The target is an SseB protein N-terminal domain-containing protein from Nocardioidaceae.

Target sequence: MSAAEVRQALADAASTVEGITCFPYYKQMTKPGGACVRKDRTEYPNDFGGVNTWQVVVILPQDQAAAEKFMDEKTPLLVAALSPEMRVTEAYPTVTVLPDGGSAVNTVLIQGNREEE

Starting minibinder: MPPRRRILFFDLSAGESPTAAELESIAREALAKLPPGIDVRVTLDFDDPSMRDFTPREQARLRRNIERIVREALRAKRQ

In silico complex, binder last:
């Protein structure tokens, strides 16, 4: 599958979870449950080529208690929904700096690998 | 138990097709505003439609430069 097809598959899978709207490319959002797919590629000059690390970044509620509740409810569902499309390797709460250079939002990062065809 | 906090860096704010220098500048500005004690992970998605066509060599150089910027910024915040 092409990278664009992988992005759409991941976005569609994440979007099956209630309250999650995931886009295949970066989109500036602040609403909890907004999400996007990112690709971080590592090149290895060997017989297997490079490895893509796929990331689904999901915005959490700003309130700490609400964020913890959101993660408890949604993270397992997201991992389950994404697992058919990639090998999920990490699911962590993190802080994402928005492109305006000054705002930071609580997010959960769900990261995985996908074998190339 | 608490995982290391990570920051995903998405850069579309420099307008469309940012140069390597613009991306480095945005990284420095964003990192300067973070509180101490934050662990940072940089993601550069070169497939994003807003990104210019960097050659593989340019991509590797940019990643190295941003990783250096991150290391210097985190070192400066340790007190």
């Amino acid at each position: 599958m092409s990278a664009a097809e992988v992005r759409q598959a991941l976005a569609d899978a994440a979007s099956t979870v209630e309250g999650i709207t995931c886009f295949p490319y970066y989109k500036q959002m602040t609403k909890p449950g907004g999400a996007c797919v990112r690709k971080d590629r590592t090149e290895y000059p060997n017989d297997f080529g490079g490895v893509n690390t796929w990331q689904v970044v999901v915005i959490l509620p700003q309130d700490q208690a609400a964020a913890e509740k959101f993660m408890d409810e949604k993270t397992p569902l997201l991992v389950a929904a994404l697992s058919p499309e990639m090998r999920v390797t990490e699911a962590y709460p993190t802080v994402t700096v928005l492109p305006d250079g000054g705002s930071a939002v609580n997010t959960v990062l769900i990261q995985g690998n996908r074998e190339e065809e | 138990m608490p995982p290391r906090r990570r920051i995903l860096f998405f850069d579309l704010s420099a307008g469309e097709s940012p140069t390597a220098a613009e991306l480095e500048s945005i990284a420095r500005e964003a990192l300067a505003k973070l509180p101490p004690g934050i662990d940072v992970r940089v993601t550069l998605d070169f497939d994003d439609p807003s990104m210019r066509d960097f050659t593989p060599r340019e991509q590797a150089r940019l990643r190295r430069n941003i990783e250096r910027i991150v290391r210097e910024a985190l070192r400066a915040k340790r007190q």

All structures and outcomes here are computed predictions rather than measurements.

## Mutant 1: Ile7Val+Leu8Ala+Phe9Leu

In the binder's first strand, Ile7 touches target Thr94, Val95 and Val97, Leu8 rests on target Val57 and Leu109, and Phe9 has no lasting contact. The predicted outcome for target engagement is an improvement, making this the running best.

Val7 now meets target Tyr92 and Thr94, while Ala8 only grazes the surface. Leu9 covers target Val57 and Thr94 and pairs its backbone with target Val95 and Val97. The strand appears to slide by one residue, perhaps into a better alignment, though no single mutation can take the credit.

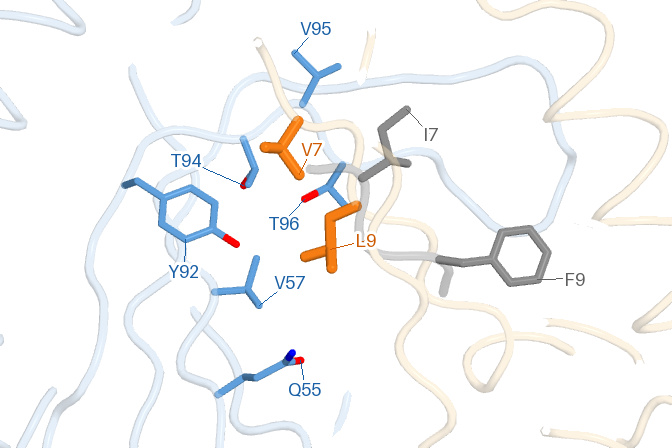
Phe9Leu and Ile7Val near target Val57, Tyr92 and Thr94, with old side chains gray, new ones orange and target residues blue. Throughout, dashed lines are the polar contacts of just the one model drawn; the description keeps to bonds found in a majority of the models.

## Mutant 2: Arg41Val+Asp47Thr+Asp48Glu

Arg41, in the binder's second strand, forms a salt bridge with target Asp40 and a hydrogen bond with target Gln111. Binder loop residues Asp47 and Asp48 pair with target Lys39 and Arg38, respectively.

After these mutations, predicted affinity is far lower than the running best's, with no reliable bound structure. Removing two paired charges is a plausible cause.

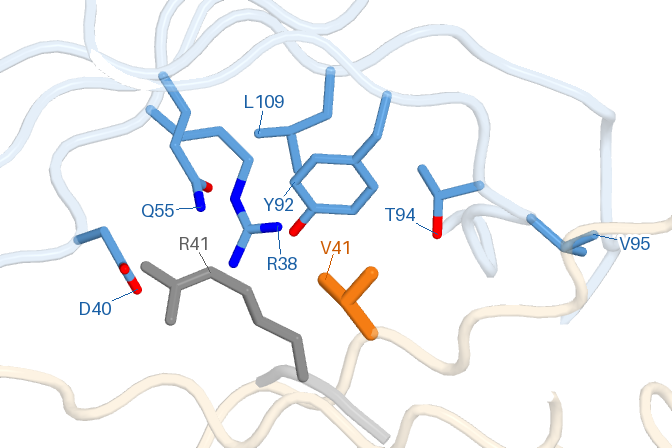
Arg41Val near target Asp40, Gln55 and Tyr92.

## Mutant 3: Leu9Val+Asp48Val

Binder Leu9 sits against target Val57 and Thr94, and binder Asp48 pairs with target Arg38. The two valines make for a much worse predicted binder, whose placement is uncertain. Shorter reach at position 9, the lost charge at 48, or both could be responsible.

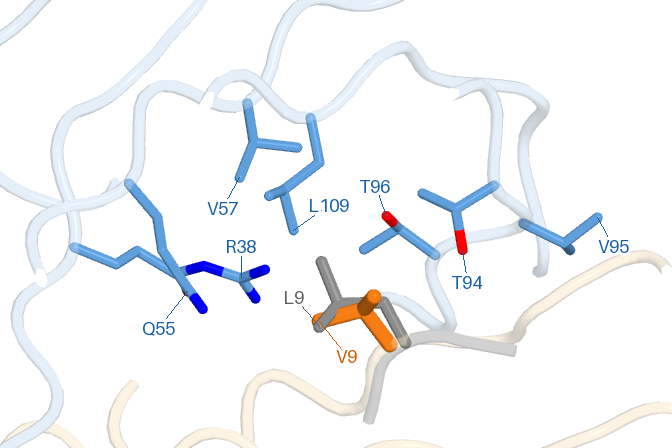
Leu9Val near target Val57 and Thr94.

## Mutant 4: Phe10Ile

Phe10, in the binder's first strand, leans on target Val97. The computed outcome is a gain in binding, and Ile10 joins the running best.

Isoleucine touches the same valine, while binder Thr43 loses a contact with target Arg38. The contacts don't explain the gain, although β-branched side chains generally suit strands.

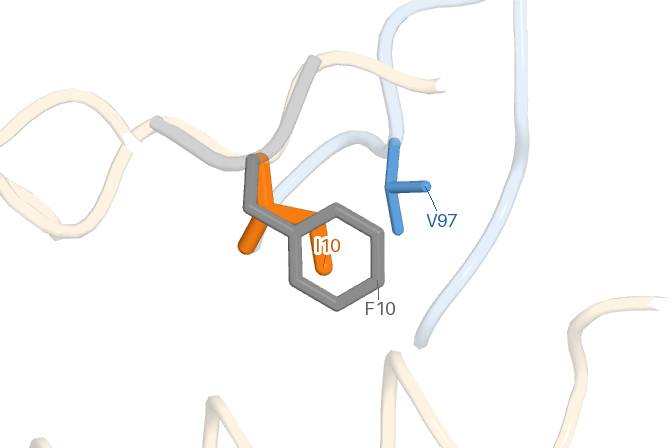
Phe10Ile beside target Val97.

## Mutant 5: Asp45Gly+Asp47Pro

Binder Asp45 forms salt bridges with target Arg7 and Arg38 and hydrogen-bonds to the backbone of target Lys39. Its loop neighbor Asp47 pairs with that lysine's charge.

With both replaced, expected affinity drops sharply and no dependable complex emerges. This basic patch probably needs acidic partners, though glycine and proline could also reshape the loop.

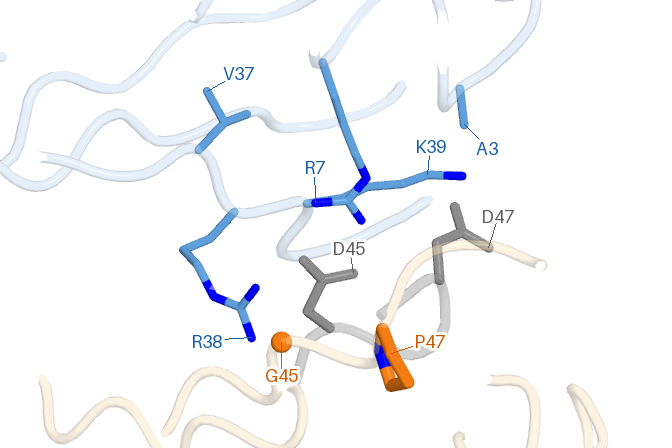
Asp45Gly+Asp47Pro near target Arg7, Arg38 and Lys39.

## Mutant 6: Leu9Tyr+Gly15Tyr

Binder Leu9 touches target Val57, Thr94 and Thr96, while Gly15, in the following loop, has no regular partner. The two tyrosines make for a better modelled binder, which becomes the running best.

Tyr9 keeps leucine's contacts, reaches target Leu109 and hydrogen-bonds to target Gln55. Tyr15 lies against target Pro99, a common pairing for aromatic rings. Binder Asp47 stops packing against target Lys39 but retains the salt bridge. Added contact from either tyrosine may explain the gain.

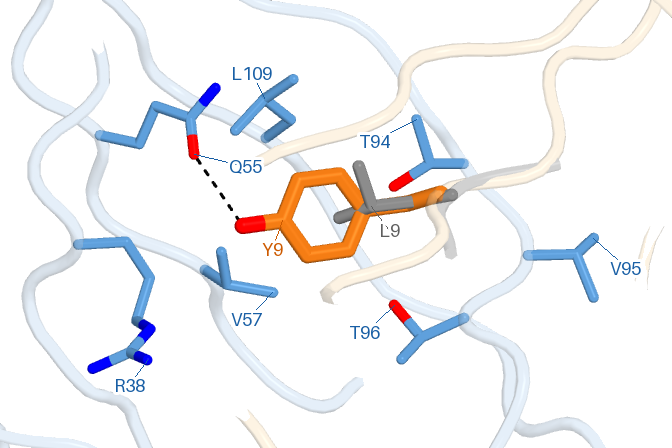
Leu9Tyr among target Gln55, Val57, Thr94, Thr96 and Leu109.

## Mutant 7: Arg4Asp

Arg4, in the binder's opening loop, only brushes target Tyr92. The predicted outcome is essentially no change, and the running best keeps arginine. Asp4 makes no persistent contact, suggesting that charge matters little at this edge.

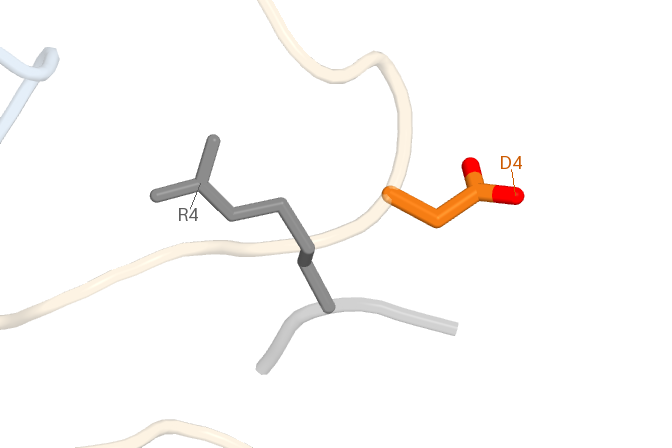
Arg4Asp, with no target residue close enough to draw.

## Mutant 8: Tyr15Val+Arg41Lys+Asp47Ala

Binder Tyr15 covers target Pro99, Arg41 engages target Asp40 and Gln111, and Asp47 pairs with target Lys39. After the three swaps, computed affinity is much lower, and the binding mode is unresolved. Valine offers less surface, lysine lacks arginine's hydrogen-bonding geometry and alanine has no charge, so any of them could contribute.

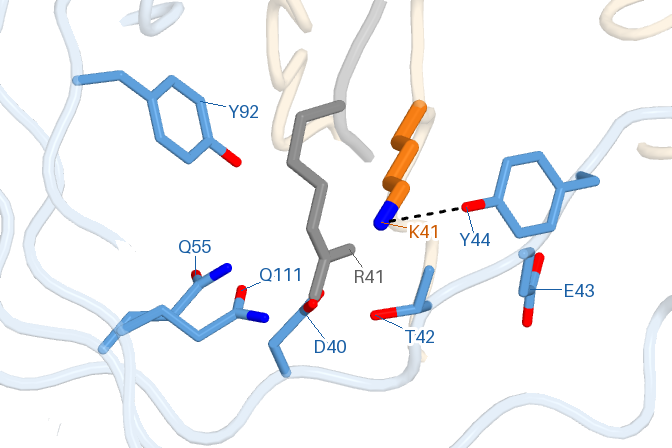
Arg41Lys near target Asp40 and Gln111.

## Mutant 9: Ala14Ile+Tyr15Leu

These neighbors in a binder loop touch target Tyr26 and Pro99, respectively. Replacing them makes for a far weaker predicted binder with no convincing docked position. Isoleucine may crowd a spot that fits alanine, or leucine may substitute poorly for the flat ring.

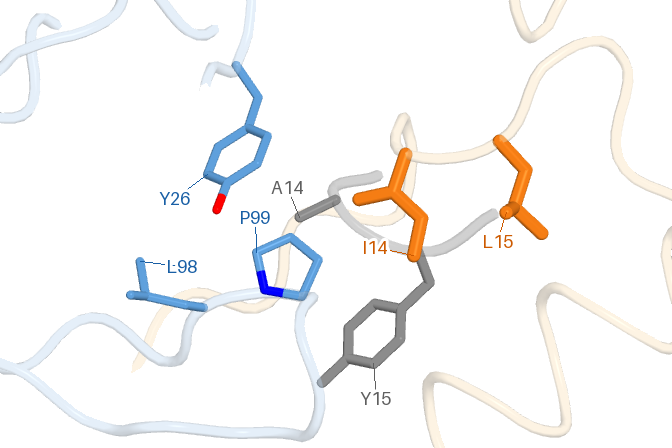
Ala14Ile+Tyr15Leu near target Tyr26, Leu98 and Pro99.

## Mutant 10: Ala14Ile+Asp47Asn+Asp48Glu

Binder Ala14 rests on target Tyr26, while the two aspartates pair with target Lys39 and Arg38. The modelled outcome for engagement is a large loss, leaving no trustworthy contacts to inspect. Bulk at 14, neutrality at 47 and a longer acid at 48 are all possible causes.

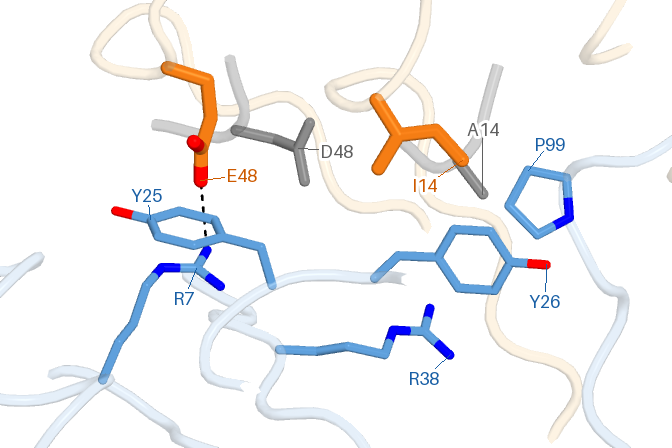
Asp48Glu and Ala14Ile near target Tyr25, Tyr26 and Arg38.

## Mutant 11: Glu22Ala+Thr43Met+Asp48Pro

Glu22, in the binder's first helix, has no stable target contact. Thr43, in its second strand, touches target Asp40 and hydrogen-bonds to target Gln55, while Asp48 pairs with target Arg38.

After these mutations, predicted affinity is far lower and the complex is poorly defined. The two interface positions seem likelier causes than position 22.

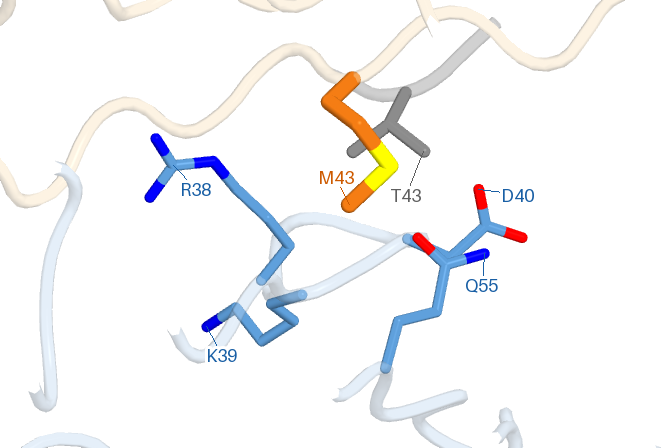
Thr43Met near target Asp40 and Gln55.

## Mutant 12: Ile10Tyr+Val42Lys

On the binder's strands, Ile10 contacts target Val97 and Val42 skims target Asp40. This pair of mutations makes for a much worse computed binder that cannot be placed reliably. A ring at 10 may be unfavorable, as the phenylalanine comparison suggests, or Lys42 may disturb the binder's own packing.

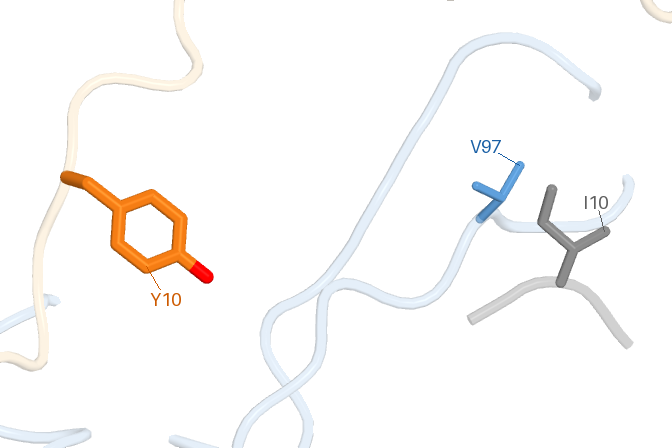
Ile10Tyr beside target Val97.

## Mutant 13: Arg4Met+Asp11Glu+Ala30Gly

Asp11, in the binder's first strand, forms a salt bridge with target Arg38. Binder Arg4 and Ala30 only graze target Tyr92 and Val97, respectively.

The predicted outcome is a steep loss of binding, with no clear arrangement of the partners. Glutamate may be too long for the salt bridge, or glycine may destabilize the first helix.

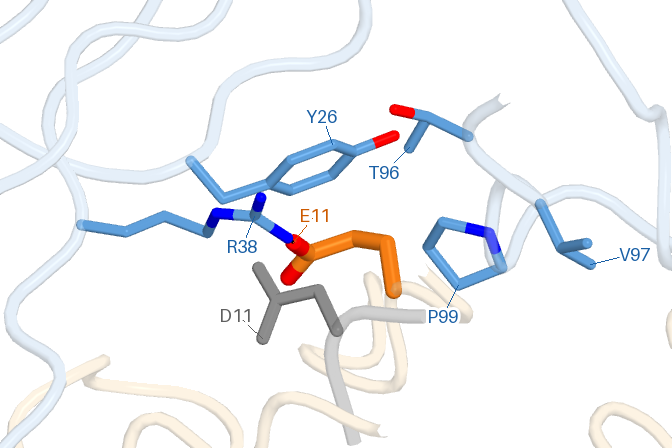
Asp11Glu near target Tyr26 and Arg38.

## Mutant 14: Val7Asp+Asp45Gln+Arg63Asn

Binder Val7 lies against target Tyr92 and Thr94, and Asp45 bridges target Arg7 and Arg38. Arg63, in the binder's second helix, pairs with target Asp40 and touches target Arg41.

Afterward, expected affinity is much lower, without a credible bound model. Putting charge at a packing site while removing salt bridges could account for this.

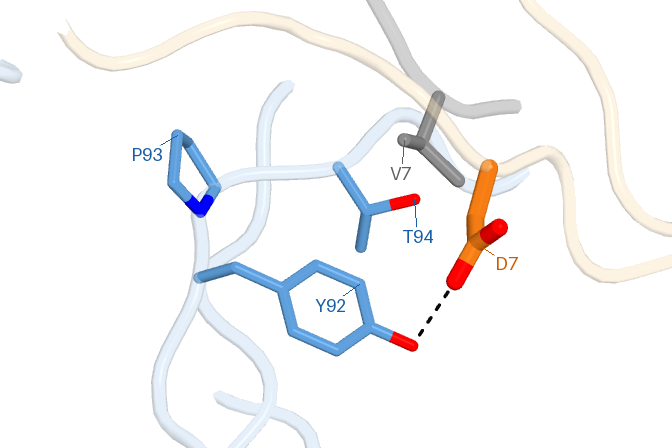
Val7Asp near target Tyr92, Pro93 and Thr94.

## Mutant 15: Tyr9Leu+Thr43Leu

Binder Tyr9 and Thr43 both hydrogen-bond to target Gln55, and the tyrosine also covers the patch around target Val57. The two leucines make for a roughly unchanged binder in the predictions, so the running best stays.

Leu9 retains the backbone pairing and touches target Val57, Thr94 and Thr96. Leu43 meets target Arg38 and Gln55, and binder Arg41 gains a hydrogen bond to target Tyr92. The bonds to Gln55 seem dispensable, or the new contacts compensate.

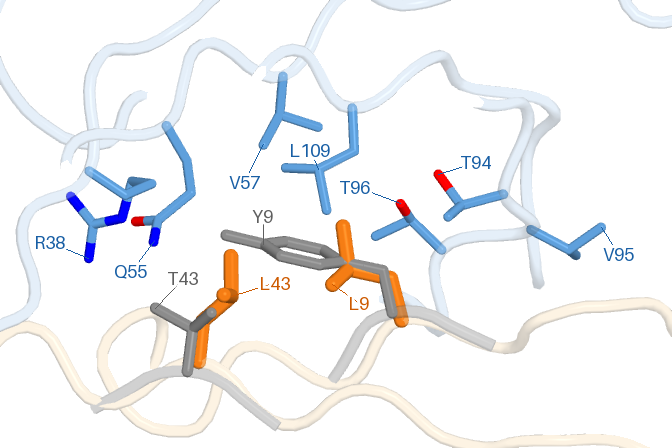
Tyr9Leu+Thr43Leu near target Arg38, Gln55 and Val57.

## Mutant 16: Tyr9Phe+Asp11Asn+Thr43Lys

Binder Tyr9 and Thr43 share target Gln55, and binder Asp11 pairs with target Arg38. The computed outcome for engagement is a large loss, with no well-defined complex.

Since the double leucine mutant tolerates losing both hydroxyls, charge is the likelier cause. Asn11 removes an acid and Lys43 adds a positive charge, both near target Arg38.

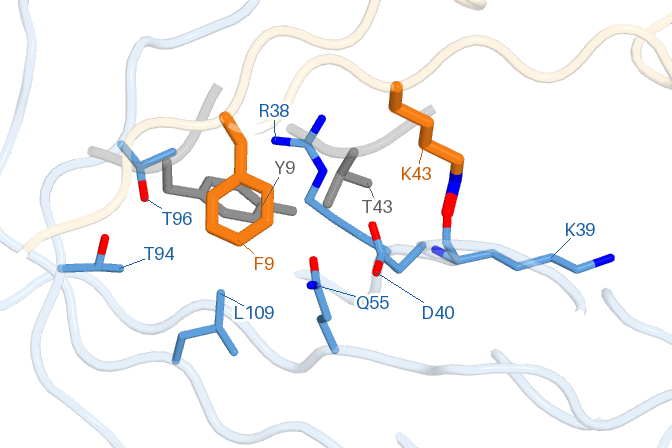
Tyr9Phe+Thr43Lys near target Arg38, Asp40 and Gln55.

## What this target wants

The overall best is mutant 6, carrying Ile7Val+Leu8Ala+Phe9Tyr+Phe10Ile+Gly15Tyr relative to the start. It is predicted to bind far better than the starting design, through a confidently modelled interface.

Final sequence: MPPRRRVAYIDLSAYESPTAAELESIAREALAKLPPGIDVRVTLDFDDPSMRDFTPREQARLRRNIERIVREALRAKRQ

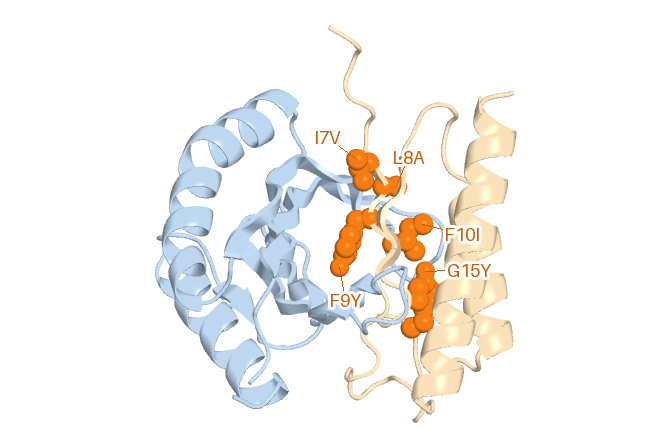
The final complex, with the target pale blue, the binder pale orange and side chains that differ from the start as orange spheres.

The predictions favor a binder strand whose backbone pairs with target Val95 and Val97. Along it, they favor valine at 7, tyrosine or leucine at 9 over target Val57, and isoleucine rather than an aromatic at 10. In the next loop, the best design sets a small Ala14 against target Tyr26 and an aromatic Tyr15 against target Pro99.

They also favor complementary charges: binder aspartates at 11, 45, 47 and 48 facing the target's Arg7, Arg38 and Lys39 patch, and binder arginines at 41 and 63 facing target Asp40. Binder position 4 tolerates a charge reversal, and 43 accepts leucine, at least alongside Leu9.

The changes to avoid appear to be removing or lengthening those aspartates, replacing those arginines, adding charge at 7 or 43, and enlarging Ala14 or losing the ring at 15. Each comes only in combination with other mutations, so its individual cost remains uncertain.